# Side-chain swaps in a nanobody against an aminomethyltransferase folate-binding domain

## The starting design

The target is an aminomethyltransferase folate-binding domain-containing protein from Pseudomonadota, possibly a single domain of it.

Target sequence: MTQTLSERAVIALTGPEAKSFLQGLVTNDVTKVAPDHPAYAALLTPQGKILFDFLVFASDDGLFLDCRKSVREALIKRLSMYKLRAQVEISPRDDLAVVLEGAADPRHPGLPPRGIAAITGTPADEAYLARRLELGIPEGDDFGSGALFALDAGFDELHGVAFDKGCYIGQELTARMKHRGTDRKRLLLATALEGALSQNTPVTSGDMALGDIISVYGAKGFALIRLDRLAEAKEPLVAAGLAVILTKQDWLV

Starting nanobody: QVQLQESGGGLVQAGGSLRLSCAASGSNYSFIIMGWYRQAPGKEREFVATILKDGDTDYADSVKGRFTISRDNAKNTVYLQMNSLKPEDTAVYYCAVYAVPEDDPTGFTQYWGQGTQVTVSS

A model of the two together, with the target as the first chain:
């Protein structure tokens, strides 16, 4: 049985300017998208913080965006505001599902294959989440909304940024961060030794705050952490009274 | 060709106020995002505030509650009302816009003004 991600949704961008329209907005090069070569990308705020992340697939007459279902309406609204006179139609595709077969996921080889199909399948959302957390791969809510800079969230290592393309929204800061190599903050995997993590709580070592829990999945979550403070930490790590382990994912540089 | 005309900079005492203006002009352009950046001596240019064509705003944490960005879409003019000014706000303030030509509706490009000096004395 084909496995689907029921928490994902599809947007179609159709028309002769679909690729060039999206190319001017997002972090990655969508001109190279082909049936066996999807791209990972984000739409950023003008200051360079992640608003929406998504996978970009080729379609017969443009592109498909594979995005989190809960934000599809907001993403369509934002893209529509940028559309102006571009010859592109932006529409939800409830007849299409995100499936765990097709092309290699561009973010990490440990993730299952990914595709878009007009089928009903078996939801695999729990197994997919478990695999993402095992690999420490953030997506969607793990970035907040307009909260994290793309490179702090690992977008370079996840292959979500092209540094050799033309203009896009938020490029100036993203390019400067890459050029200087500054990595004072990183989005790390957090694990509570017992109990469940709580969103938006500080991670501390004694009196020193290291950062905050951004998203939670029971005992696991993602935390935006100051690496200089983590290196200086001398006390056990705590969030909301729970002992916490921070893991720098093996795919982070 | 997009032209940005900034005005409103100057010298002010700490605690005072200034209002910056930037008029954007260019035949057959739409100005989607307008905003302000600043650069203090010896520092990199930093984000201050942006406003989208629909009025949605964003601010740097260091200016929230003190600065207000607004725009007049009919005049293609963006404003920055700066209240409770501090010596740390001393910088050259640059207008920046993201604009699209009507004859190339995917030709999204950022343009910068020449800057206007704001000096806040203690």
């Amino acid at each position: 049985m084909t496995q689907t991600l029921s928490e994902r949704a599809v947007i179609a961008l159709t028309g002769p300017e679909a690729k060039s329209f999206l190319q001017g907005l997002v972090t990655n090069d969508v001109t190279k998208v082909a049936p066996d070569h999807p791209a990972y990308a984000a739409l950023l705020t003008p200051q360079g913080k992640i608003l929406f992340d998504f996978l970009v697939f080729a379609s017969d007459d443009g592109l498909f965006l594979d995005c989190r279902k809960s934000v599809r309406e907001a993403l369509i609204k934002r893209l529509s505001m940028y559309k102006l006179r571009a010859q592109v139609e932006i529409s939800p595709r409830d007849d299409l599902a995100v499936v765990l077969e097709g092309a290699a996921d561009p973010r990490h080889p440990g993730l299952p294959p990914r595709g878009i199909a007009a089928i009903t399948g078996t939801p695999a959302d729990e197994a997919y989440l478990a695999r993402r957390l095992e690999l420490g791969i953030p997506e969607g809510d793990d970035f907040g909304s307009g909260a994290l800079f793309a490179l702090d969230a690992g977008f370079d290592e996840l292959h979500g940024v092209a540094f050799d393309k033309g203009c896009y929204i938020g490029q100036e800061l993203t390019a400067r961060m890459k050029h200087r190599g500054t990595d004072r903050k990183r989005l790390l995997l957090a694990t509570a030794l017992e109990g469940a993590l709580s969103q938006n709580t500080p991670v501390t070592s004694g009196d020193m705050a290291l950062g905050d829990i951004i998203s939670v999945y029971g005992a696991k979550g993602f935390a935006l952490i100051r690496l200089d403070r983590l290196a200086e930490a001398k006390e056990p790590l705590v969030a909301a009274g729970l002992a916490v382990i921070l893991t720098k994912q093996d795919w982070l540089v | 060709q997009v032209q940005l005309q900034e005005s409103g900079g100057g010298l002010v005492q700490a605690g005072g106020s200034l209002r910056l203006s930037c008029a954007a002009s260019g035949s057959n352009y739409s100005f989607i995002i307008m905003g302000w950046y600043r650069q203090a001596p010896g520092k990199e240019r930093e984000f201050v505030a942006t406003i989208l064509k629909d009025g949605d705003t964003d601010y740097a944490d260091s200016v929230k509650g003190r600065f207000t960005i607004s725009r007049d879409n009919a005049k293609n003019t963006v404003y920055l009302q700066m209240n409770s000014l501090k010596p740390e706000d001393t910088a050259v303030y640059y207008c920046a816009v993201y604009a699209v030509p009507e004859d190339d509706p995917t030709g999204f490009t950022q343009y910068w003004g020449q800057g206007t000096q704001v000096t806040v004395s203690s």

All structures and effects described here are predictions, untested by experiment. Residues are numbered sequentially along each chain, not by an antibody scheme.

The nanobody uses its three CDR loops and adjoining framework. In CDR1, Ile32 and Ile33 cover the target's Pro46, Tyr82, Leu84 and Ile169. In CDR2, Leu52 meets the target's helical Met81, and Asp56 pairs with its Arg78. CDR3 stretches from the target's Ile169 to its Phe21 and Arg85, while framework residues reach its Gln47, Glu172 and Arg180.

Every swap is in the nanobody, and the contact partners named for it belong to the target. Each variant is built on and compared with the template, the best design so far.

## T50W + E102K

Thr50 in CDR2 rests against Pro46, while Glu102 in CDR3 grazes Arg85. Predicted binding goes down with this pair, and the template stays. Trp50 keeps Pro46 and hydrogen-bonds to Gln47, and Lys102 forms a backbone hydrogen bond with Arg85. These added contacts do not explain the decline.

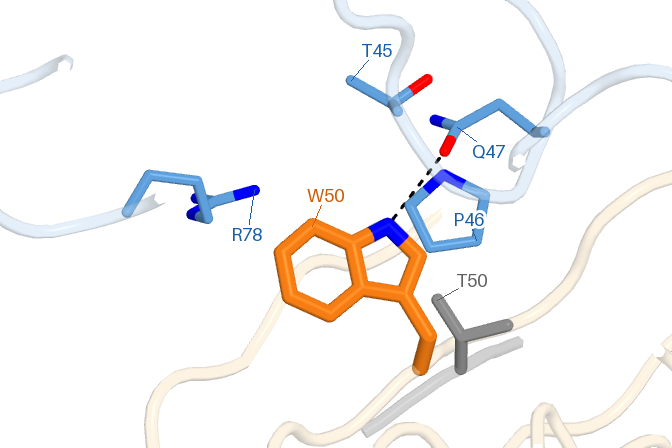
T50W is shown with target Thr45, Pro46, Gln47 and Arg78, with the old side chain gray, the new one orange and target residues blue. Only one of the repeated predictions is pictured each time, with dashes for its possible hydrogen bonds; only those that persist from model to model count as bonds in the text.

## D58N + Y98Q

Asp58 in CDR2 brushes Thr45 and Gln47, and Tyr98 in CDR3 lies against Ile169. When these swaps enter the template, predicted binding declines sharply. No reliable arrangement of the complex emerges. Losing an aromatic ring beside hydrophobic Ile169 is a plausible cause, though Asn58 may contribute.

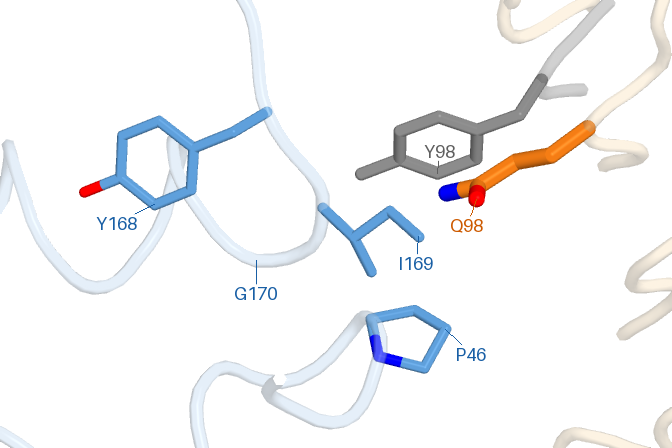
Y98Q is shown with target Pro46, Tyr168, Ile169 and Gly170.

## S30D + D58E

Ser30 in CDR1 only skims Leu84, as Asp58 does Thr45 and Gln47. Our calculations indicate that the pair favors complex formation, and it is carried forward. Asp30 contacts Leu84 and forms a salt bridge with Arg85. Glu58, one methylene longer than aspartate, hydrogen-bonds to Thr45 and the Gln47 backbone. Either set of polar contacts could account for the gain.

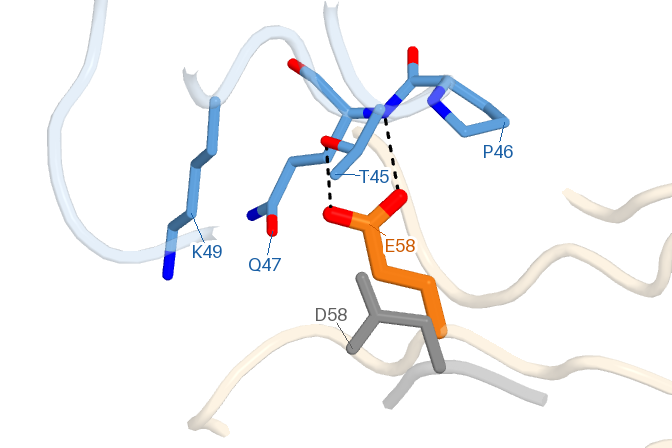
D58E is shown with target Thr45, Pro46, Gln47 and Lys49.

## Y98F + P101V

Tyr98 leans on Ile169, and Pro101 in CDR3 lightly touches Arg85. Here, predicted binding drops steeply. Phe98 retains Ile169, but Val101 finds no stable partner. The nanobody's Asp30 loses its salt bridge, and its Thr106 loses its Ser20 hydrogen bond and Phe21 contact. The missing hydroxyl or a reshaped CDR3 may be responsible.

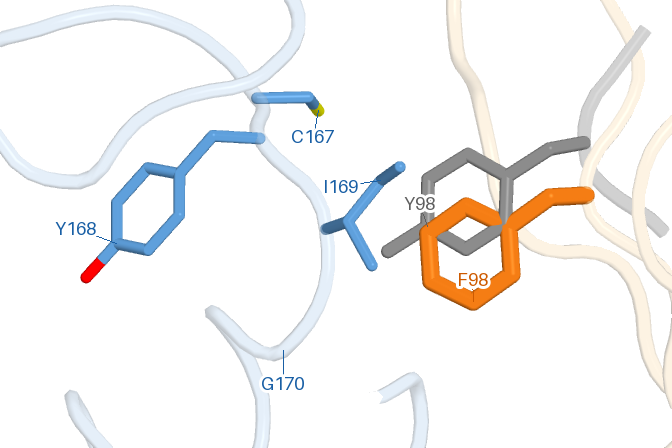
Y98F is shown with target Cys167, Tyr168, Ile169 and Gly170.

## L52V + K53R + Y59R

In CDR2, Leu52 now spans Arg78, Met81 and Tyr82, while Lys53 and Tyr59 skirt Leu84 and Gln47, respectively. With these swaps introduced, modelled binding weakens. Val52 reaches only Met81, and neither arginine gains a firm contact. Valine is probably too short to cover this helix face.

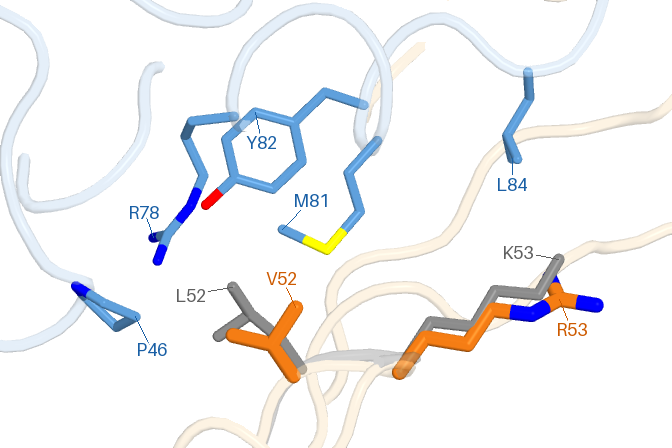
L52V and K53R are shown with target Arg78, Met81, Tyr82 and Leu84.

## E58Y + T106G + F108A

Glu58 bonds to Thr45 and Gln47. In CDR3, Thr106 contacts Glu17, Ser20 and Phe21, and Phe108 meets Leu25 and Tyr82. The calculations find this combination roughly neutral, and it is not kept.

Tyr58 lies against Thr45 and Pro46 and hydrogen-bonds to Arg78. Gly106 bonds to Ser20 backbone to backbone, while Ala108 merely grazes Cys167. New contacts, including a salt bridge from the nanobody's Glu102 to Arg85, may offset the lost packing.

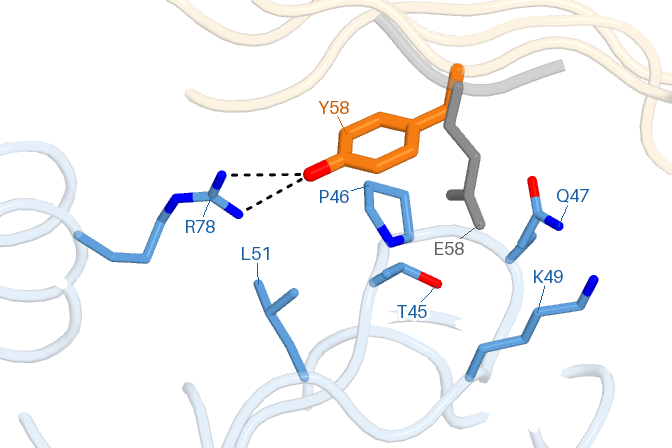
E58Y is shown with target Thr45, Pro46, Gln47 and Arg78.

## L52Y + E58L + T106Q

Leu52 covers the Met81 helix, Glu58 holds the Thr45 loop, and Thr106 bonds to Ser20. Predicted binding falls heavily. The complex has no dependable modelled structure, so contacts offer no explanation. Tyrosine might crowd the helix, and leucine cannot supply glutamate's side-chain hydrogen bonds.

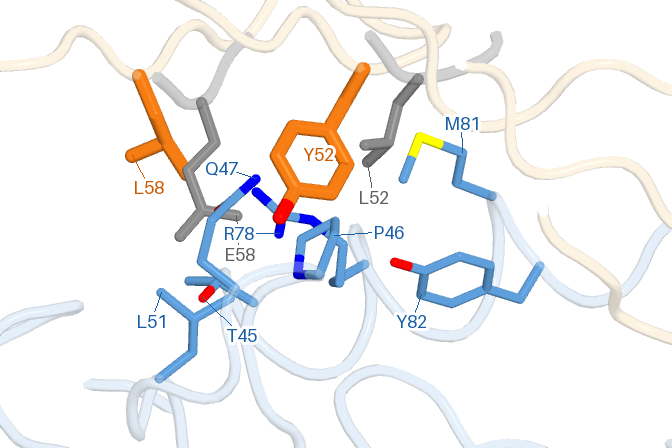
L52Y and E58L are shown with target Thr45, Gln47, Arg78, Met81 and Tyr82.

## L52W + E102D

Leu52 sits against Arg78, Met81 and Tyr82, and Glu102 against Arg85. Once both are swapped, expected binding declines markedly. Asp102 forms a salt bridge with Arg85, and Trp52 trades Tyr82 for Pro46. The nanobody's Glu58 loses its hydrogen bonds and its Ile33 leaves Ile169, suggesting that the bulky indole displaces neighboring contacts.

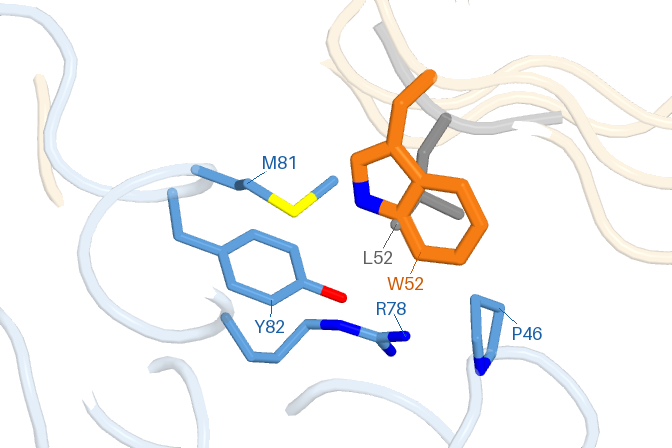
L52W is shown with target Pro46, Arg78, Met81 and Tyr82.

## E58D + V100P

Glu58 bonds to the Thr45 loop, while Val100 in CDR3 has marginal contact with Leu84 and Arg85. Our calculations indicate that this pair strongly disfavors the complex. Asp58 only brushes Gln47, apparently too short to bond. Pro100 settles against Leu84, but the nanobody's Asp30 and Glu102 both release Arg85, so a distorted CDR3 may share the cost.

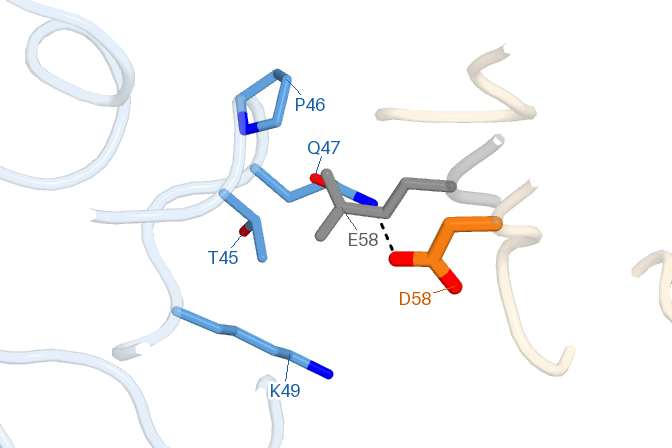
E58D is shown with target Thr45, Pro46, Gln47 and Lys49.

## I33F + K53G + D54L

Ile33 bridges Pro46, Tyr82 and Ile169. In CDR2, Lys53 skims Leu84 and Asp54 touches Met81. Modelled binding goes down substantially. Phe33 misses Tyr82, Gly53 has no lasting contact, and Leu54 keeps Met81. The nanobody's Asp56 salt bridge and Glu58 hydrogen bonds disappear, suggesting a shift of CDR2.

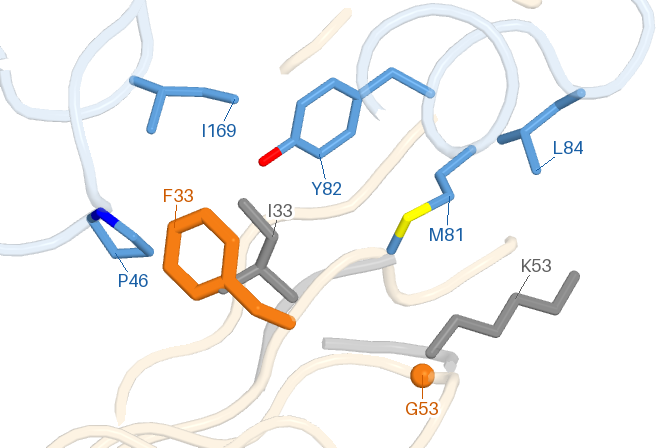
I33F and K53G are shown with target Pro46, Met81, Tyr82, Leu84 and Ile169.

## E102R + F108L + Q110L

In CDR3, Glu102 contacts Arg85, Phe108 meets Leu25 and Tyr82, and Gln110 grazes Cys167. When these swaps are introduced, predicted binding improves, and the variant becomes the template.

Leu108 lies against Ile169, a suitable aliphatic partner, while Leu110 remains peripheral. Arg102 stays against Arg85 despite their like charges. Better hydrophobic fit is possible, but the contacts do not clearly explain the gain.

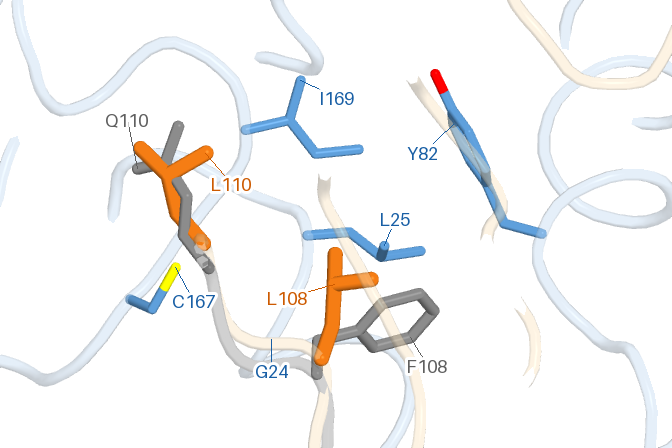
F108L and Q110L are shown with target Leu25, Tyr82, Cys167 and Ile169.

## K53L + P101S + G107K

Lys53 lies at the fringe of Met81 and Leu84, while Pro101 and Gly107 in CDR3 have no persistent partners. The calculations favor complex formation with these swaps, and all are carried forward. Leu53 now contacts Leu84, although the nanobody's Val100 leaves it. Ser101 and Lys107 make no steady contact. The leucine pairing is the visible candidate, but effects on CDR3 shape cannot be excluded.

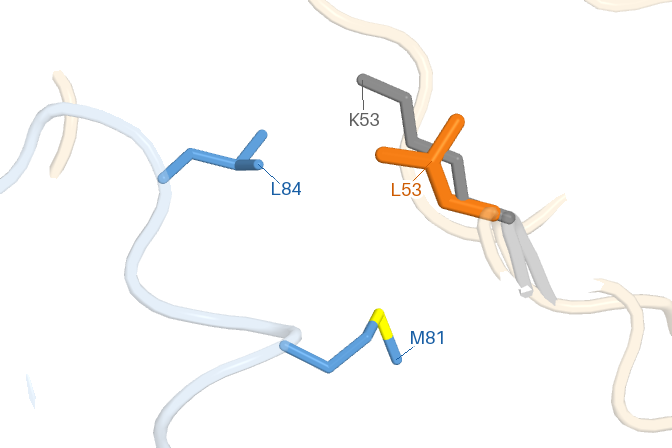
K53L is shown with target Met81 and Leu84.

## L53Y + D54L

Leu53 rests on Leu84, and Asp54 on Met81. Predicted binding drops considerably. Tyr53 finds no stable partner and Leu54 scarcely reaches Met81. The nanobody's Leu52 loses Met81 and Tyr82, and its Asp56 loses Arg78. That salt bridge breaks in both variants carrying D54L, hinting that Asp54 supports the loop's shape.

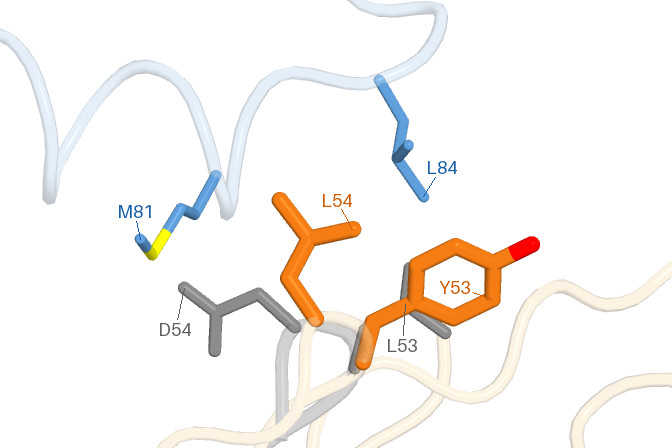
L53Y and D54L are shown with target Met81 and Leu84.

## D30T + I32L

Asp30 touches Leu84 and pairs with Arg85, while Ile32 contacts Tyr82 and Leu84. With both swaps, expected binding holds steady, and the template is unchanged. Thr30 keeps Leu84, and Leu32 keeps both partners. The Arg85 salt bridge thus seems dispensable, perhaps offset by one gained between the nanobody's Arg45 and the target's Glu172.

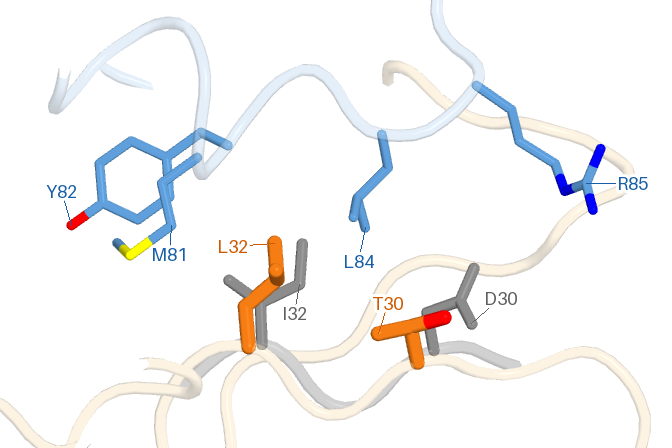
I32L and D30T are shown with target Met81, Tyr82, Leu84 and Arg85.

## D30H + I32T + R102P

Asp30 and Arg102 both contact Arg85, and Ile32 covers Tyr82 and Leu84. Our calculations indicate that these swaps disfavor the complex. His30 and Thr32 retain only Leu84, Pro102 hardly reaches Arg85, and the nanobody's Tyr37 loses its hydrogen bond to the Pro46 backbone. Since leucine is tolerated at position 32, smaller, polar threonine may cover Tyr82 too poorly, though its effect is not isolated.

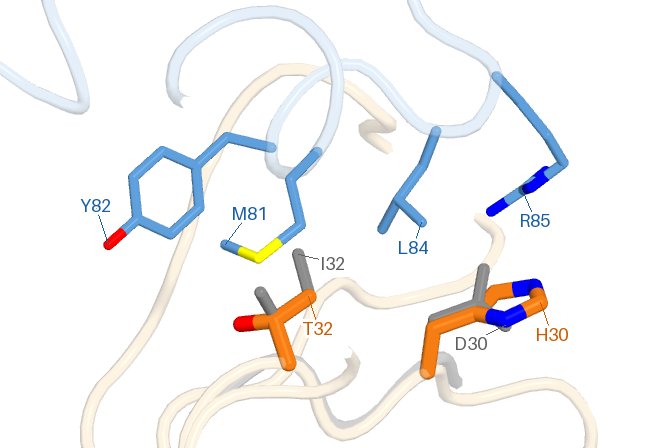
D30H and I32T are shown with target Met81, Tyr82, Leu84 and Arg85.

## The final design and the target's preferences

The best design carries S30D + K53L + D58E + P101S + E102R + G107K + F108L + Q110L. It is predicted to bind far better than the start, with a confidently modelled interface.

Final nanobody: QVQLQESGGGLVQAGGSLRLSCAASGSNYDFIIMGWYRQAPGKEREFVATILLDGDTEYADSVKGRFTISRDNAKNTVYLQMNSLKPEDTAVYYCAVYAVSRDDPTKLTLYWGQGTQVTVSS

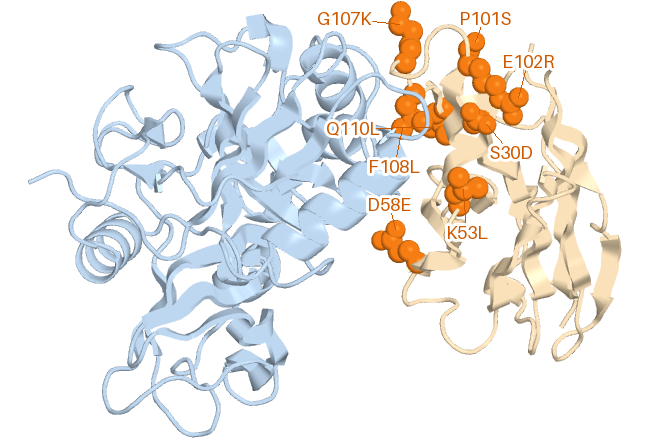
The final complex is shown with the target pale blue, the nanobody pale orange and the side chains that differ from the start as orange spheres.

Because the swaps come in groups, individual preferences remain inferences. The predictions favor medium-sized aliphatic side chains at nanobody positions 32, 33, 52, 53 and 108, covering the target's Pro46, Met81, Tyr82, Leu84 and Ile169. They also favor keeping Tyr98, whose ring meets Ile169 and which hydrogen-bonds to the Gly170 backbone in the final model.

Around this core, the predictions favor Asp56 opposite the target's Arg78, with Asp54 retained nearby. Position 58 appears to need both reach and hydrogen-bonding ability, supplied by glutamate or possibly tyrosine. Position 30 tolerates aspartate or threonine, and the target's Arg85 does not seem to require an acidic partner.

The predictions argue against aromatic rings at nanobody positions 33, 52 and 53, smaller side chains at 32 and 52, leucine at 54 and replacement of Tyr98, especially where the change costs neighboring residues their contacts.